Single swaps in a minibinder against a cyanobacterial molybdopterin synthase sulfur carrier subunit

A phenylalanine at the end of a β-strand marks the binding site on the target, the molybdopterin synthase sulfur carrier subunit from Cyanobacteriota. Around it lie neighbouring strands, a short helix and several loops. The starting design was a 71-residue minibinder that met this surface with two helices. Every structure and binding outcome described here comes from computational prediction, and none was measured.

Target sequence: MQQSSGSITVRLFAALREQAGWDQRSWPLTSGANALSVWQALGFGDAIPDGTRVAINQEFESPRQQLQQGDELAFLPPISGG

Starting design: MSRRRRTPEEIVSRIVFRALLIIDETLSRIAERMGGRSRRAERFYNRRMRLAIKILSELLDEAKRFLRRLQ

Co-folded model of the target and the binder:
Amino acid sequence: MQQSSGSITVRLFAALREQAGWDQRSWPLTSGANALSVWQALGFGDAIPDGTRVAINQEFESPRQQLQQGDELAFLPPISGG
Amino acid sequence: MSRRRRTPEEIVSRIVFRALLIIDETLSRIAERMGGRSRRAERFYNRRMRLAIKILSELLDEAKRFLRRLQ
């Protein structure tokens, strides 16, 4: 029974890509997950820094928007401070 | 995609994001020719990609404000 959870695709740009060592990967989707919870699970910190943009399926969205199976989640850091 | 028609704001958002994907790919290819994982290549990619994100995000925000005034 390995169909118990879905997945999303996480895409990183700029310094986030450098920090993580990857630009895109599959990520397990947990119940109630949103961009903030994924950010925390990736080890980037407790909060998404001001100026960092979140996109879901190529549309900029609130970090609190709930994710669904098959979503593409992107984090785009600001020019500074990031 | 959903059967719902996209609003003008949604269309512009998708265009901006797709432009960022093209810029990311282009900068990545240039960085690879500069030595890939070298310090210089990574700095080149990061500085330009962050600038692209800033410029296009600001453009998107301005476009959205303008579109809302037309309604």

Each trial made one swap in the binder and compared it with the current lead, which at first was the starting design.

Trial 1. Predicted binding to the target after M49S was reduced. In the second helix, binder M49 had rested against target F13 and A14. The serine variant could not be placed on the target with confidence, so its contacts were unknown. A short, polar side chain probably could not cover the nonpolar patch that methionine had reached. The swap was dropped.

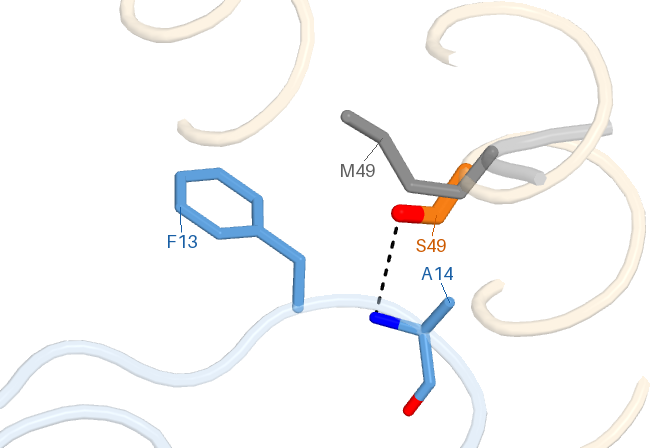
The M49S swap beside target F13 and A14, with the old side chain in gray, the new one in orange and target residues in blue. Throughout, dashed lines are the polar contacts of just the one model drawn; a bond that most other predictions lack is treated as absent in the text.

Trial 2. Relative to the current lead, D24Y greatly weakened the predicted association. Binder D24, in the first helix, had lain against target F13 and formed a salt bridge with target R17. No reliable complex emerged with tyrosine. The swap removed the charge that complemented the arginine and added a bulky ring, and either change may have been responsible. Aspartate was kept.

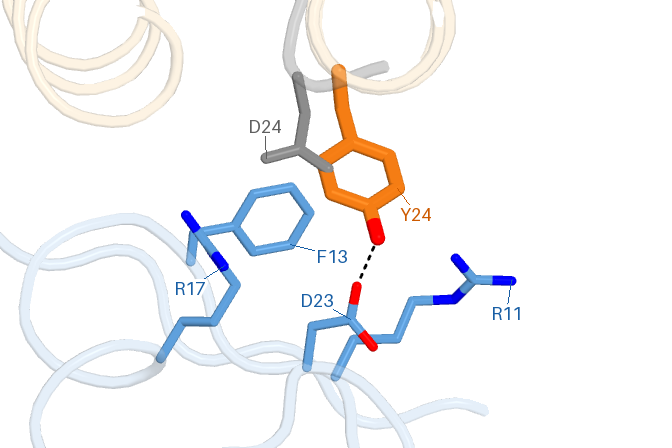
The D24Y swap with target R11, F13, R17 and D23.

Trial 3. F17H appeared to impair modelled binding severely. Binder F17 projected from the first helix into a largely nonpolar pocket formed by target F13, A55, Q58, A74 and L76. With histidine, the binder's placement became uncertain. Its smaller, more polar ring would be expected to fill this pocket less well and to be costlier to remove from water. The current lead stood.

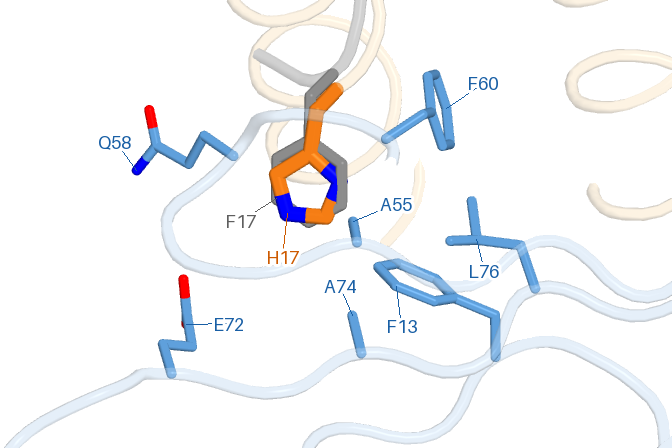
The F17H swap among target F13, A55, Q58, F60, E72, A74 and L76.

Trial 4. After E10N, predicted binding was essentially unchanged. Binder E10, early in the first helix, had placed its negative charge close to that of target E59. Asparagine touched E59 without this repulsion, while binder R3 gained a hydrogen bond to the backbone of target Q66, contact with target Q68 and a salt bridge with target D71. Neither the neutral side chain nor these added contacts brought a clear benefit, and the swap was not retained.

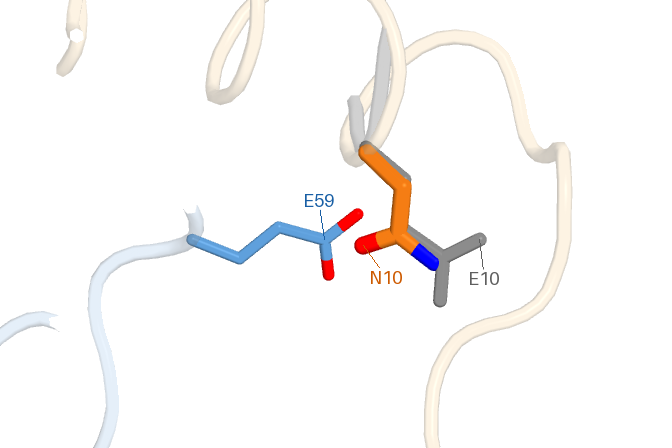
The E10N swap next to target E59.

Trial 5. Compared with the current lead, N46Y weakened the computed association by a large margin. Binder N46, in the second helix, had sat against target A14 and made hydrogen bonds to the backbone of target A15 and to target E18. The tyrosine variant had no dependable binding mode. A compact amide can serve two polar partners at short range, an arrangement that a long aromatic side chain probably could not reproduce. Asparagine stayed.

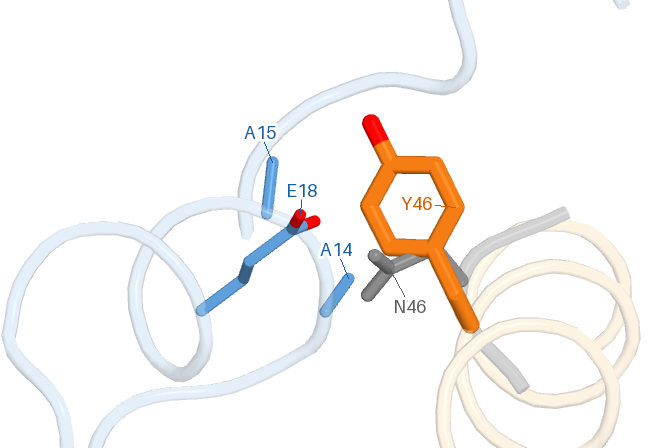
The N46Y swap with target A14, A15 and E18.

Trial 6. S28R appeared to have little effect on predicted binding. Binder S28, in the first helix, had been hydrogen-bonded to target R17. Arginine formed a salt bridge with target D23 but brought its positive charge near target R17, which lost its salt bridge with binder D24. Binder V16 also came into contact with target F60. These gains and losses may have cancelled, and serine remained.

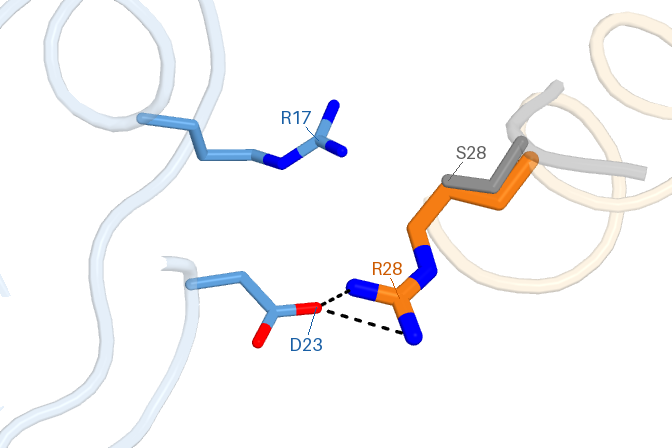
The S28R swap near target R17 and D23.

Trial 7. Predicted binding following F17Y was improved. Like phenylalanine, the tyrosine touched target F13, A55, Q58 and A74. It exchanged contact with target L76 for contact with target F60 and added a hydrogen bond to target E72, while binder V16 also settled against F60. Tyrosine plausibly suited the pocket because it preserved the six-membered ring and offered a hydroxyl to the polar rim. This variant became the current lead.

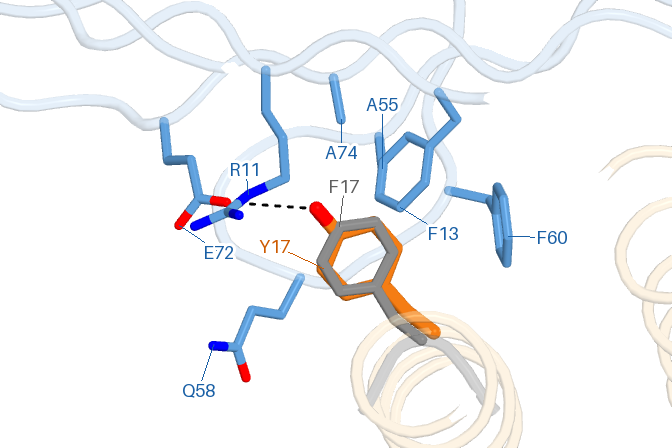
The F17Y swap among target R11, F13, A55, Q58, F60, E72 and A74.

Trial 8. Against the current lead, R14L sharply weakened the predicted association. In that lead, binder R14 of the first helix had donated a hydrogen bond to the backbone of target N57 and lain along target Q58 and E59. Leucine kept only the contact with Q58. This polar, acidic loop probably favoured the reach, hydrogen bonding and positive charge of arginine, none of which leucine supplied. The swap was discarded.

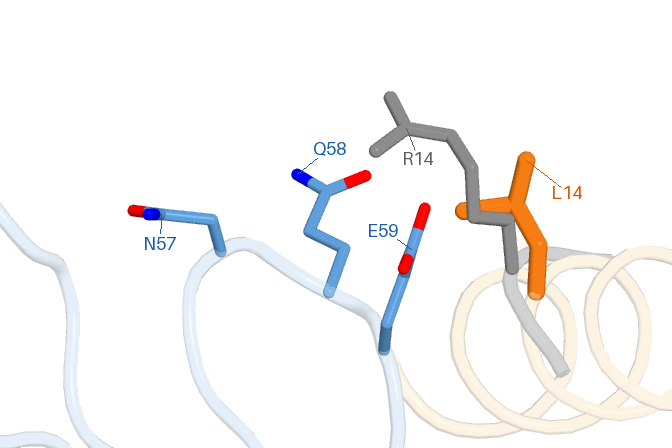
The R14L swap beside target N57, Q58 and E59.

Trial 9. Y45R appeared to impair binding in the prediction. Binder Y45, in the second helix, had packed against target A14 and R17, with hydrogen bonds to both R17 and the A14 backbone. Arginine retained only the packing against target R17, now between like charges. Binder R50 gained contact with target A14, but the hydrogen bonds from binder S28 to target R17 and from binder N46 to the target A15 backbone disappeared. The swap seemed to unsettle a shared polar network, and tyrosine was kept.

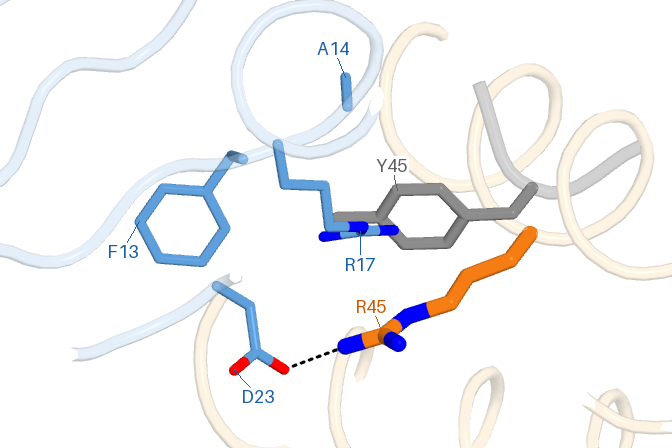
The Y45R swap with target F13, A14, R17 and D23.

Trial 10. Computed binding after E10R was improved. Where binder E10 had pressed against the like-charged target E59, arginine formed salt bridges with target E59 and E61. Binder R6 gave up its own bridge to E59. Since asparagine at position 10 had made no clear difference on the starting design, the benefit probably came from attraction to the acidic loop more than from relief of repulsion alone. The current lead now carried E10R/F17Y.

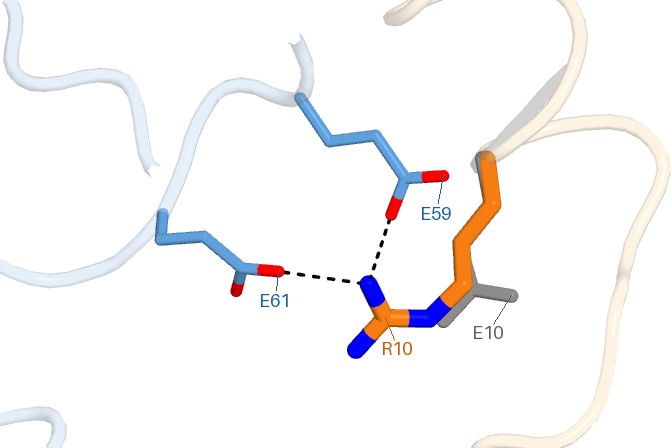
The E10R swap facing target E59 and E61.

Trial 11. Relative to the current lead, R50E strengthened the predicted association. Binder R50, in the second helix, had touched target I79 and made hydrogen bonds to the backbone of target P78 and I79. Glutamate lay against target A14, P78 and I79 and hydrogen-bonded to both the backbone and side chain of target S80. Its carboxylate, which can accept bonds from amide and hydroxyl groups, may have fitted this C-terminal loop better. Elsewhere, binder R14 gained a hydrogen bond to target Q58, binder Y17 reached target L76 and binder S57 met target R53. The swap was carried forward, giving E10R/F17Y/R50E.

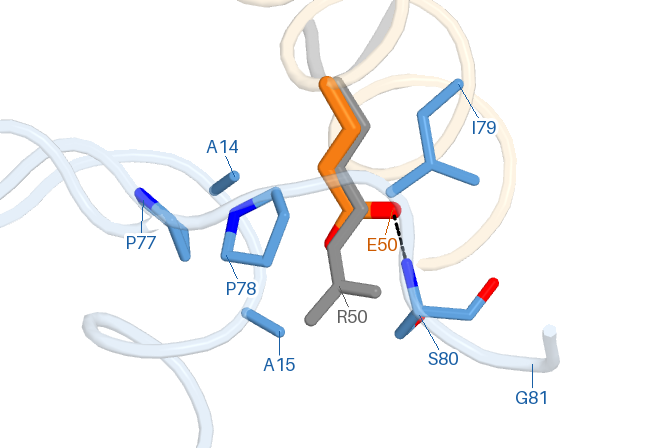
The R50E swap beside target A14, A15 and the loop from P77 to G81.

Trial 12. E42R appeared to leave predicted binding much as it was. Binder E42, in the second helix, had sat against target E18 despite their shared negative charge. Arginine turned this into a salt bridge, but hydrogen bonds from binder R14 to target Q58 and from binder S28 to target R17 were lost. Those losses may have offset the new pairing, so a charge reversal did not automatically help. The swap was not adopted.

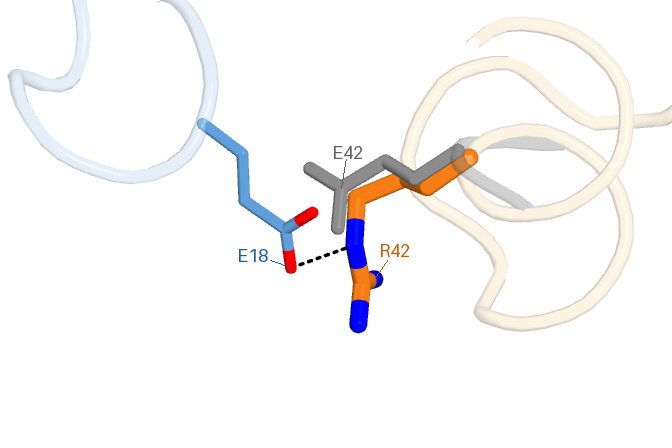
The E42R swap next to target E18.

Trial 13. With K54E, modelled binding was about the same. Lysine and glutamate at this second-helix position both rested on target I79, although binder E42 ceased to pack against target E18. The contact with isoleucine probably relied on the aliphatic stem that both side chains possess, leaving the terminal charge of little consequence. Lysine remained.

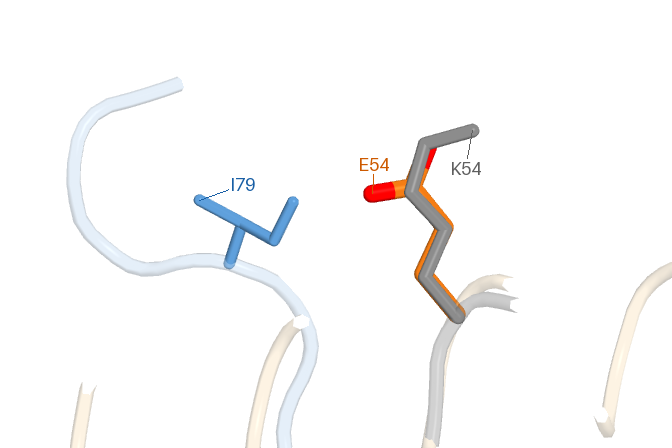
The K54E swap against target I79.

Trial 14. Compared with the current lead, R6Y weakened the predicted association. Neither arginine nor tyrosine at this position, in the binder's N-terminal loop, made a persistent contact with the target. Further away, binder R14 lost its hydrogen bond to target Q58, and binder E42 and N46 stopped packing against target E18 and A15, respectively. The contacts did not reveal how the swap produced these effects. Arginine was retained.

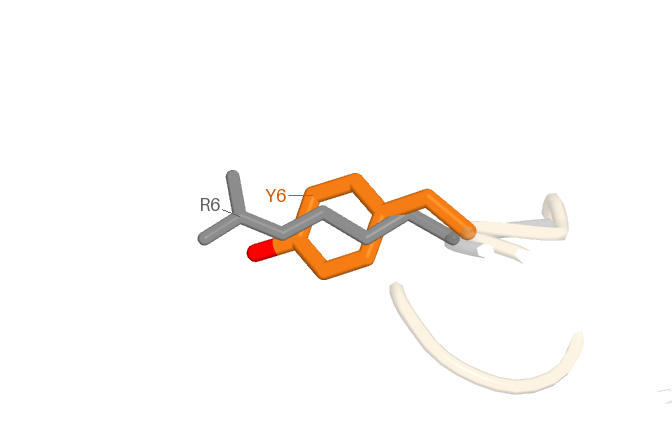
The R6Y swap, with no target residue close enough to be drawn.

Trial 15. Y17W appeared to impair predicted binding heavily. Tryptophan still touched target F13, A55, Q58, A74 and L76, but lost the contact that binder Y17 had made with target F60. Three hydrogen bonds from the first helix also vanished: binder S13 to the target F60 backbone, and binder R14 and R18 to target Q58. The larger double ring probably displaced the helix from that loop. Together with the histidine result, this suggested a pocket sized for a single six-membered ring. Tyrosine stayed.

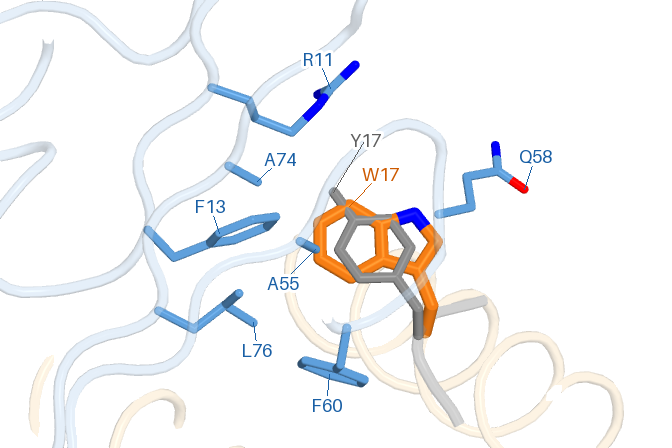
The Y17W swap among target R11, F13, A55, Q58, F60, A74 and L76.

Trial 16. Predicted binding after I15A showed no clear change. Binder position 15 lay in the first helix, but neither isoleucine nor alanine there maintained contact with the target. This was consistent with a side chain outside the interface, and the current lead was left as it was.

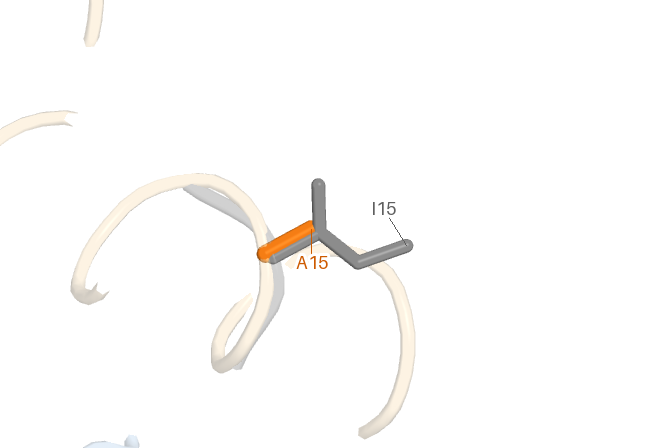
The I15A swap, with no target residue near enough to be shown.

The best design overall carried E10R/F17Y/R50E. Its predicted binding was far better than that of the starting design, and its interface was modelled with confidence.

Final design: MSRRRRTPERIVSRIVYRALLIIDETLSRIAERMGGRSRRAERFYNRRMELAIKILSELLDEAKRFLRRLQ

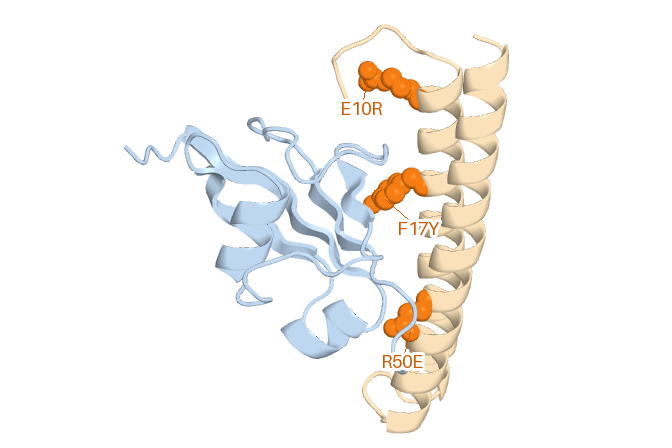
The whole final complex, with the target in pale blue, the binder in pale orange and the side chains that differ from the start as orange spheres.

At the centre of the site, the predictions favoured a six-membered aromatic ring at binder position 17, in the pocket lined by target F13, A55, Q58, F60, A74 and L76. Tyrosine did best, although its hydrogen bond to target E72 was absent from the final model. Histidine and tryptophan were both strongly disfavoured. Nearby, target F13 and A14 were better served by a long nonpolar side chain, binder M49, than by serine.

Around this core, the predictions favoured arginines at binder positions 10 and 14 for the acidic loop bearing target E59, and glutamate at binder position 50 for target S80. The region of target A14 to E18 preferred the acidic binder D24, the neutral aromatic Y45 and the compact amide N46. The swaps to avoid were bulky rings at binder positions 24 and 46, arginine at 45, leucine at 14 and, for unclear reasons, tyrosine at 6. Binder positions 15, 28, 42 and 54 tolerated the swaps tried, and a new salt bridge offered no predicted advantage at 28 or 42, where it came with the loss of other polar contacts.